Side-chain swaps in a minibinder against septicolysin

The target was septicolysin from Bacteroidales, modelled as this sequence: MKLAEALSIRKELNRKIEQLQARLLANIKLQEGDEPTEPVEDLMKSLDNSLKTLEELIARINKTNMHTLHNGRTLTEMMAEKEVLTLRVSILRDVFNKANEGHDRYSRSEIKLITTIDVRNLSKQIDKLAEKLRKLDIEIQGLNFLVELED

The starting design was an 80-residue minibinder: SEERERENAERREIASVAFGVLVEAKKASEDKARQMLAWAQEIWRVFFESIPESEIDDPELGRLARNLKRAIAEMERALQ

Here is the predicted structure of the unmutated complex.
Amino acid sequence: MKLAEALSIRKELNRKIEQLQARLLANIKLQEGDEPTEPVEDLMKSLDNSLKTLEELIARINKTNMHTLHNGRTLTEMMAEKEVLTLRVSILRDVFNKANEGHDRYSRSEIKLITTIDVRNLSKQIDKLAEKLRKLDIEIQGLNFLVELED
Amino acid sequence: SEERERENAERREIASVAFGVLVEAKKASEDKARQMLAWAQEIWRVFFESIPESEIDDPELGRLARNLKRAIAEMERALQ
């Protein structure tokens, strides 16, 4: 299967495991005289099977990411850059929004607030980084479509 | 320039990836093929729409861009 399919299956498995946890918690302790809506033993077995499948899938995905090269970089390295770049853009946007709050208004103590950074330069930096992030994300998606999941 | 060569190299690589994705789309289910086509159309918009073909000074990139544009059009017709 392609790496993109494997990533989707992992996401579905995580959701299934969350649902199995909820169904277990709903059936593990009942009022005397009540019956479980589902056999706890069956839920435990389904959970064990899903967790075993997830463990194998995580290992195969990680191996595939480490062995996939694009422009001299592993897919693991590209995904790490994407994660950090996403965080960087998010932080800088928060800084930009804070810098653009109405500075002509005084604080409750009537002390004027000032901006300590070049807002226009920050805006240009954010735009450049956001473009880089978008291009990187699109490249990763393409590799996910092409690359076969390793054993 | 050095910057232009880096941009051309980036475009050659992503054009090759996009073409490969569209080849795989022909083997995929219709829902997956539509997703792969949408991705390739976004690649075209991001990397190629801003550059007139007449201004491409790298013959390899020019060929890859034409091939990609043709592959996108073929997939668009196939999914209609």

All structures and outcomes described here were computed, and none has been tested at the bench.

The first variant was E10L, on the binder's first helix, where the glutamate sat close to the like charge of target E139. The predicted effect of E10L on binding was strongly negative. The binder could no longer be placed reliably on the target, so the glutamate may have contributed something that outweighed the apparent repulsion.

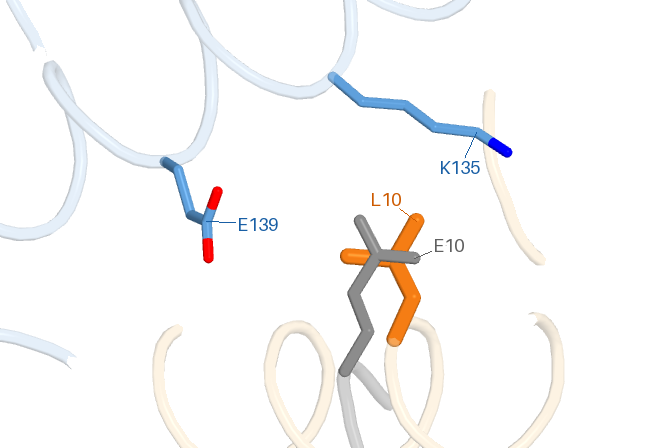
E10L beside target K135 and E139, with the old side chain in gray, the new one in orange and target residues in blue. In every panel, a dashed line is a polar contact in that particular model; the text follows the consensus of the predictions, so the two can differ.

V21W/E42I changed a valine on the first helix that lay against target G142, F145 and L146, and a glutamate on the second that only grazed target I138. As a result of the pair, much of the predicted affinity was lost. No dependable pose remained. Tryptophan may be too bulky for a site so close to the target helix, although neither swap was tested alone.

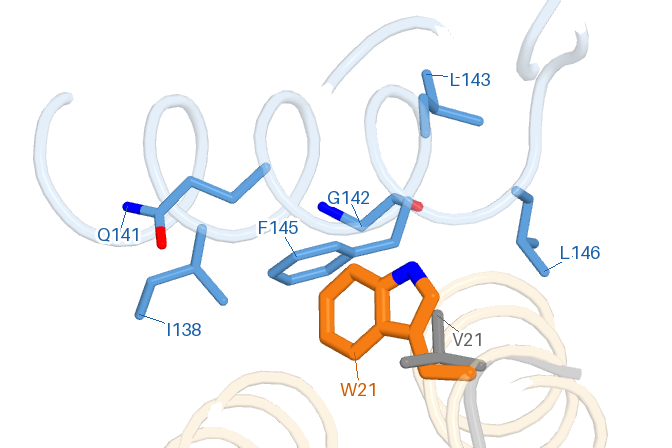
V21W laid onto the earlier pose, among target I138, G142, F145 and L146.

W39S/F47Q replaced two aromatics on the second helix. W39 had covered target I138, Q141, G142 and F145 and hydrogen-bonded to the I138 backbone, while F47 rested on target K135. In the presence of these swaps, modelled binding appeared greatly diminished. The binder's position became uncertain, plausibly because the smaller polar side chains could not replace so much packing surface.

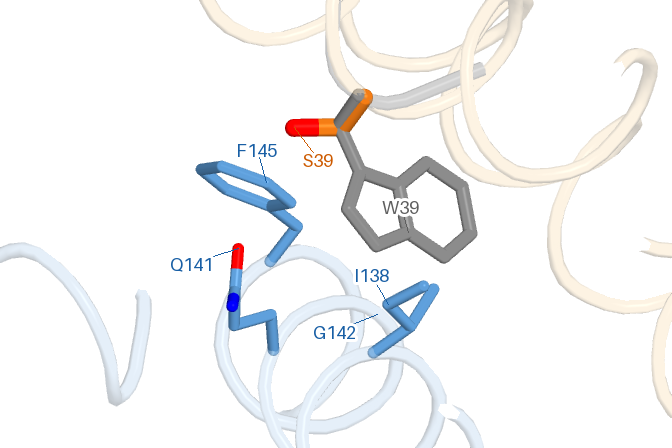
W39S superposed on the earlier pose, with target I138, Q141, G142 and F145.

F47E exchanged only the ring on target K135, this time for an acid. Bearing this swap, the binder was predicted to bind with about the same strength. E47 formed a salt bridge with target R134. Elsewhere, binder E10 was no longer close to target E139, and binder E13 and Q35 lost their contacts with target N71 and F145, respectively. The gains and losses may have cancelled.

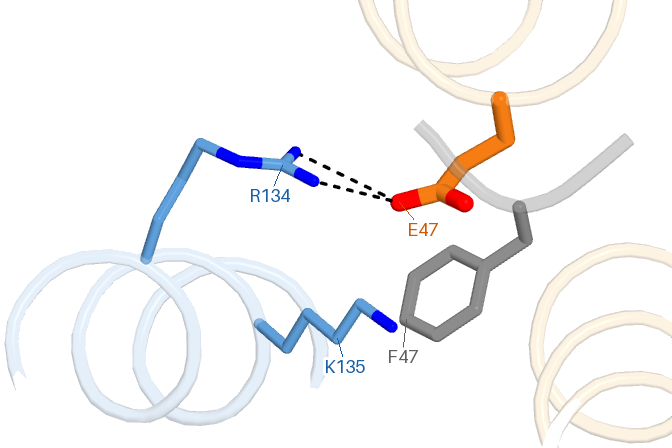
F47E with target R134 and K135.

V17I enlarged a first-helix valine that touched target G142 and L146. The change was computed to be neutral for binding. Isoleucine kept target G142 and traded L146 for H70, while binder Q35 came off target F145 and binder V46 off target I138. The extra carbon seems to have redistributed the packing without improving it.

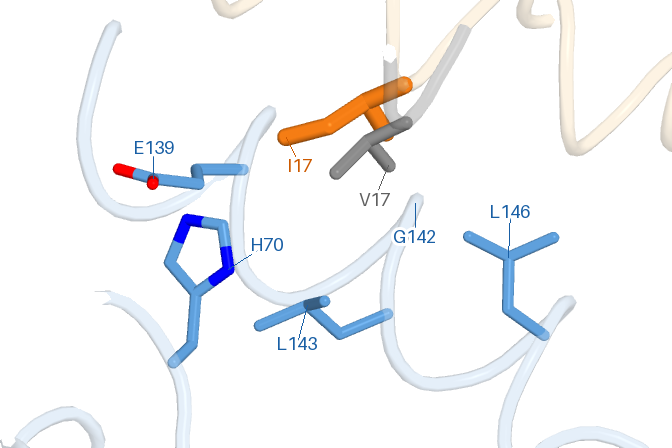
V17I near target H70, G142 and L146.

M36V/V46D altered two second-helix residues, the methionine lying on target F145 and the valine on target K135 and I138. The predicted effect on binding was negative, and no trustworthy complex emerged. A shorter residue at 36 might fall short of target F145, and a carboxylate at 46 would be costly to bury against target I138, but the two cannot be separated here.

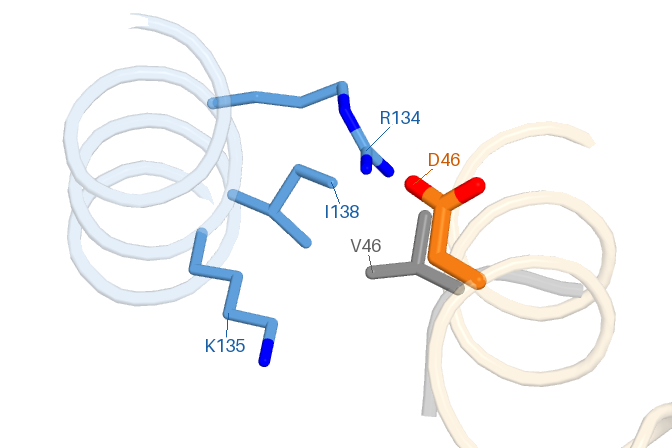
V46D laid onto the earlier pose, beside target R134, K135 and I138.

E13K reversed the charge of a first-helix residue that leaned on target H70 and N71. As a result, predicted affinity was neither gained nor lost. Lysine retained only the N71 contact, and the sign of the charge here evidently mattered little.

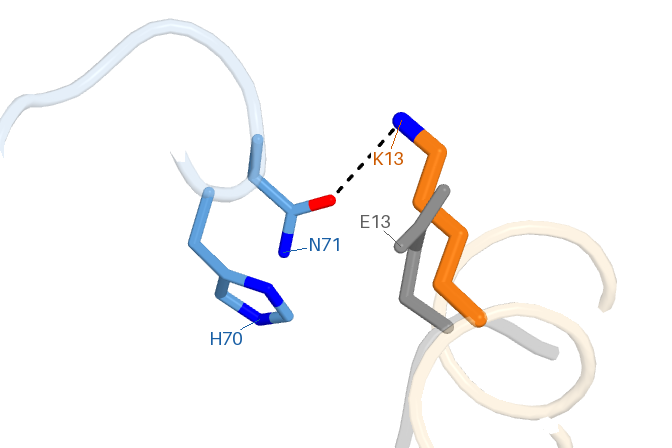
E13K with target H70 and N71.

E42G removed the side chain that just brushed target I138. In its presence, modelled binding appeared unaffected. Glycine was equally marginal at the interface, which suggests that losing this glutamate was not in itself the trouble with V21W/E42I.

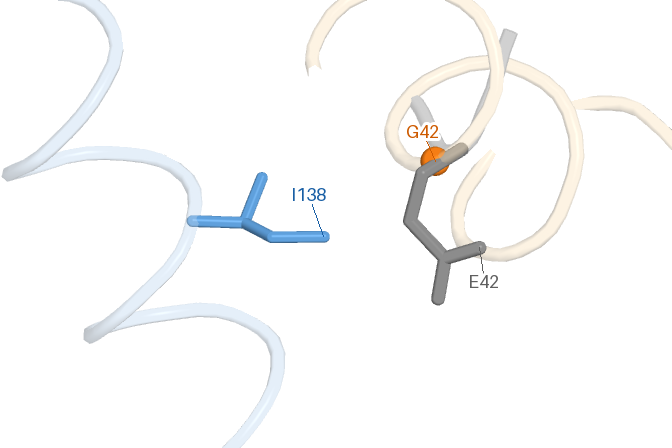
E42G next to target I138.

E10Y put an aromatic ring in place of the glutamate near target E139. Bearing this swap, the binder was expected to bind less strongly. As with leucine, its placement was unreliable, so a polar hydroxyl apparently could not stand in for the carboxylate.

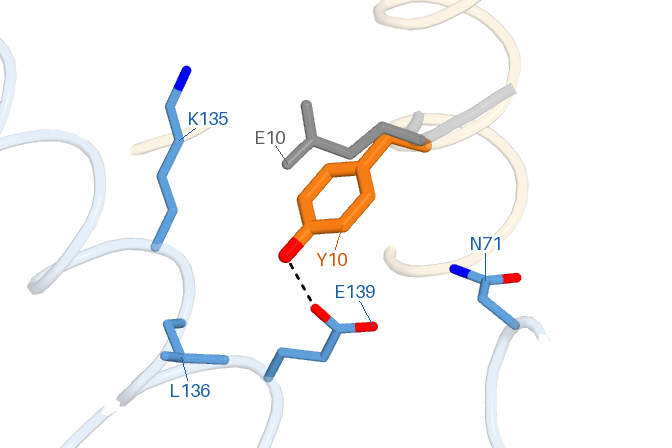
E10Y among target N71, K135, L136 and E139.

E10I replaced the same neighbour of target E139 with a branched hydrophobic residue. The change hurt predicted binding badly and again left the pose unresolved. With three different replacements faring poorly, the common cause was probably loss of the glutamate, though there were no reliable contacts to confirm it.

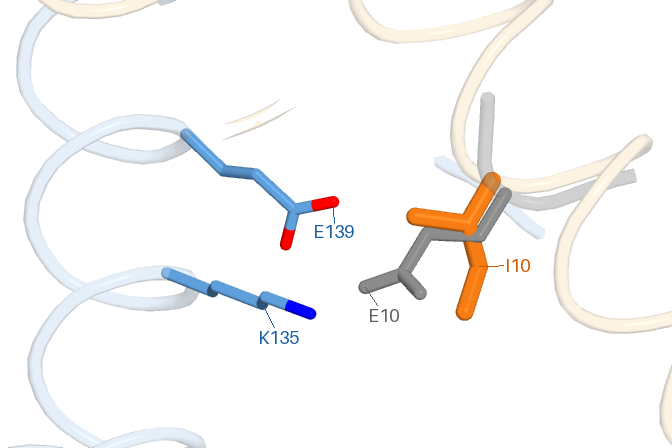
E10I with target K135 and E139.

V46L lengthened the side chain that sat on target K135 and I138. Its computed effect on binding was neutral. Leucine held I138 but left K135, and binder E42 now settled against target I138, perhaps making up the difference. The starting design remained the running best.

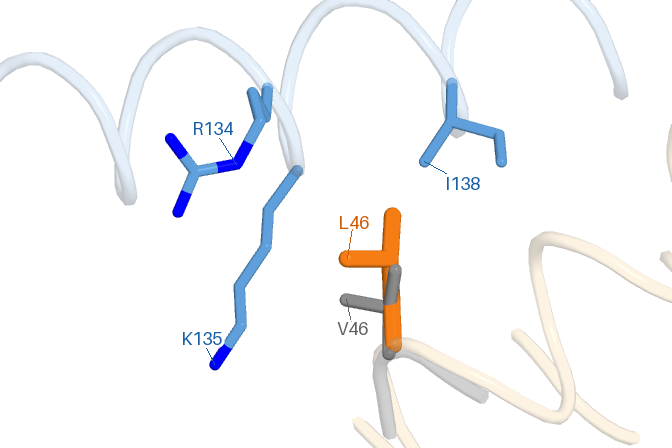
V46L beside target R134, K135 and I138.

E13N put a short, neutral amide where glutamate had touched target H70 and N71. As a result, predicted affinity was gained, and this variant became the running best. Asparagine lay against target N71 and hydrogen-bonded to it. Since lysine had made no difference, the benefit probably came from a polar group of more suitable reach and geometry.

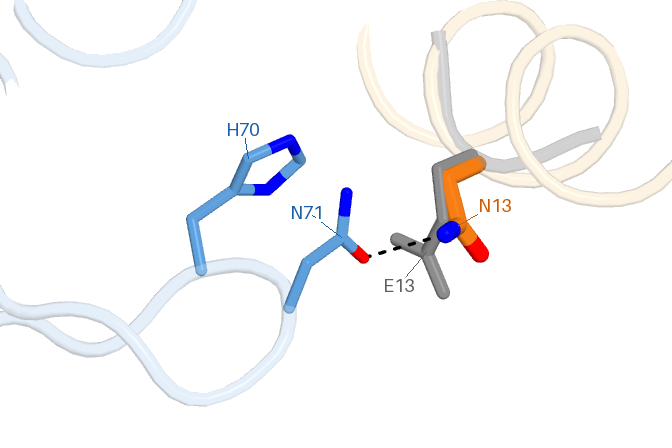
E13N with target H70 and N71.

On that background, F47Y added a hydroxyl to the ring resting on target K135. In its presence, modelled binding appeared enhanced, and E13N/F47Y was carried forward. Tyrosine kept the same partner, while binder N13 slipped to a faint contact with target N71. These contacts do not explain the gain.

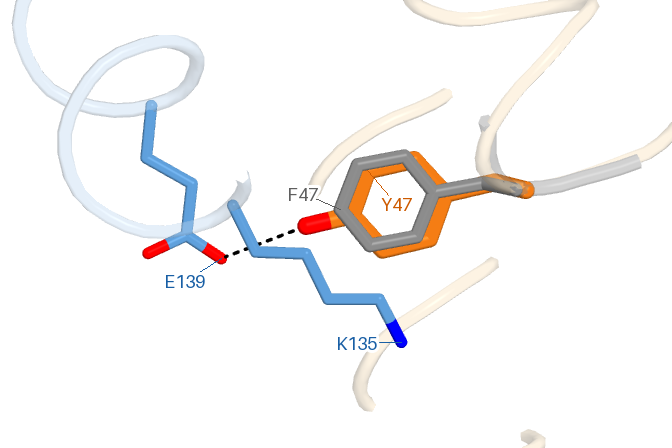
F47Y near target K135 and E139.

N13H/Y47W enlarged both new residues, the asparagine at the edge of target N71 and the tyrosine on target K135. Bearing the pair, the binder was predicted to bind far less strongly. Yet histidine touched target H70 and N71 and hydrogen-bonded to H70, and tryptophan stayed on target K135. Nothing in those contacts accounts for the loss, and neither swap can be singled out.

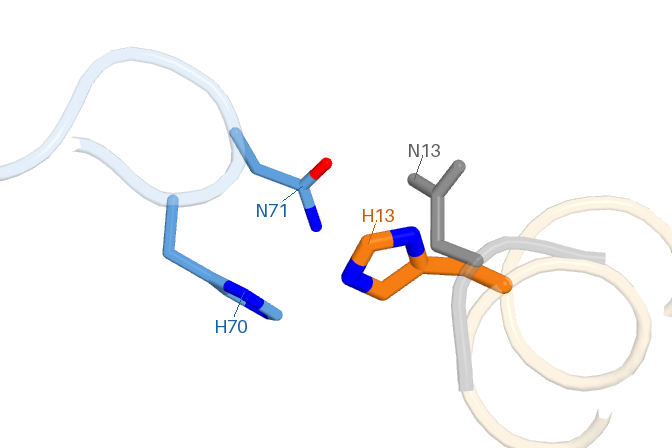
N13H beside target H70 and N71.

Y47Q replaced the ring on target K135 with a flexible amide. The change hurt predicted binding severely. Glutamine scarcely reached that lysine, binder V46 lost it too, and binder E24 no longer packed against target K2, although binder I14 picked up target I138. Position 47 seems to need a firm partner: a ring could lie along target K135 and glutamate could pair with target R134, whereas glutamine did neither.

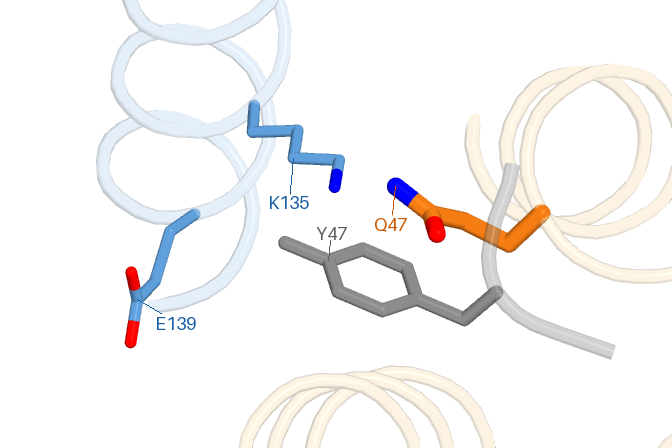
Y47Q with target K135 and E139.

W39K removed the indole that spanned target I138, Q141, G142 and F145 and bonded to the I138 backbone. The predicted effect on binding was negative. Lysine still reached the other three residues and hydrogen-bonded to target Q141, and binder Y47 gained a bond to the backbone of target K135. Both interactions of position 39 with target I138 were gone, however, and a thin, charged chain is probably a poor substitute for a broad ring over this surface.

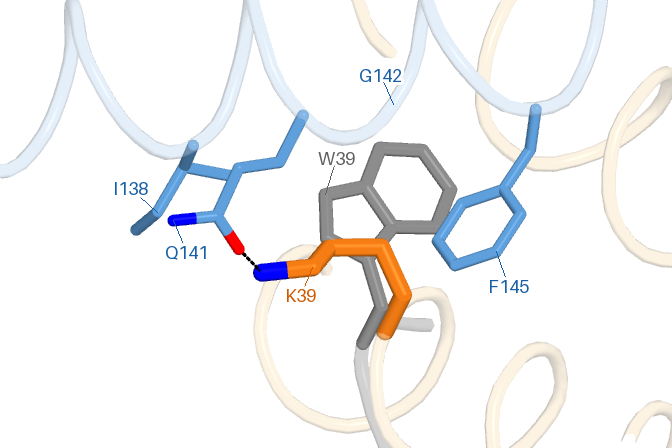
W39K against target I138, Q141, G142 and F145.

K32M/I43V changed two second-helix residues, a lysine that hardly met target E5 and an isoleucine seated on target I138. As a result, a great deal of predicted affinity was gained, and both swaps joined the running best. Methionine lay against target A4, E5 and F145. Valine nearly lost touch with target I138, but binder I14 and Y47 both closed onto it. The methionine may have extended the hydrophobic patch, and the smaller valine may have let its neighbours approach, but neither was tested separately.

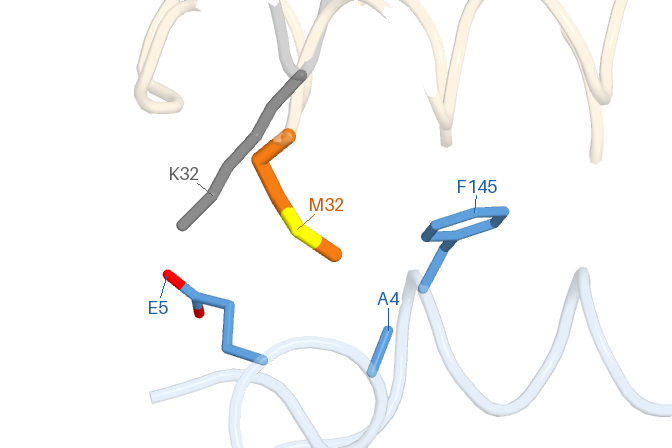
K32M with target A4, E5 and F145.

Q35I/R45Y replaced a second-helix glutamine on target F145 and an arginine with no consistent target partner. In the presence of these swaps, modelled binding appeared essentially unaffected, and they were not kept. Isoleucine stayed on target F145, and tyrosine only skimmed target R134. Binder N13 gained hydrogen bonds to target H70 and E139, and binder I14 reached target E139, but binder M32 lost target A4. The added contacts apparently brought no net benefit.

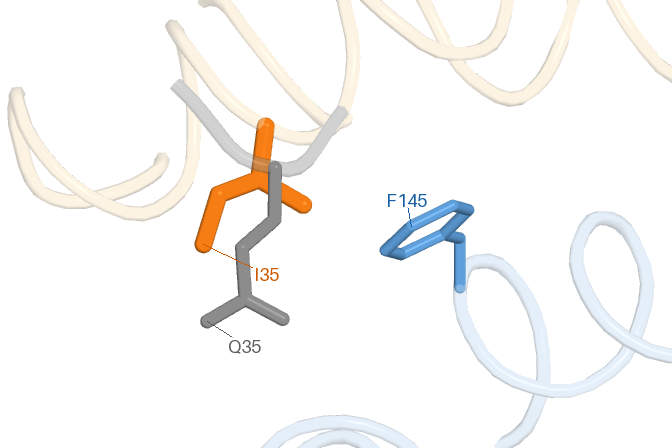
Q35I beside target F145.

The best design overall carried E13N/K32M/I43V/F47Y and was predicted to bind far better than the start, with a confidently modelled interface.

Its sequence was: SEERERENAERRNIASVAFGVLVEAKKASEDMARQMLAWAQEVWRVYFESIPESEIDDPELGRLARNLKRAIAEMERALQ

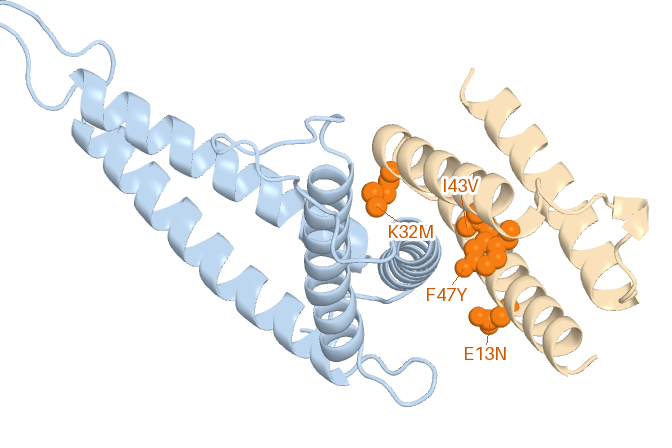
The final complex, with the target in pale blue, the binder in pale orange and the side chains that differ from the start as orange spheres.

Taken together, the predictions favored a binder that covers the target's helical surface around I138, G142, F145 and L146 with mostly hydrophobic side chains. At the centre they favored tryptophan at binder position 39, with its hydrogen bond to the target backbone, surrounded by modest aliphatic residues: valine or isoleucine at 17, valine at 21, and valine or leucine at 46. Methionines at 32 and 36 covered target F145, the former having arrived together with valine at 43. Tyrosine did best at 47, lying on target K135 and I138.

Around that core, the predictions favored particular polar residues: asparagine at binder position 13, and glutamate at 10, which formed a salt bridge with target K135 in the final complex. Binder E24 paired with target K2 but was never varied, while positions 35, 42 and 45 tolerated some change. The predictions argued against hydrophobic or aromatic residues at 10, lysine at 39 and glutamine at 47. On the weaker evidence of paired swaps, they also discouraged great bulk at 21, shortening 36 while placing an acid at 46, and enlarging 13 and 47 together.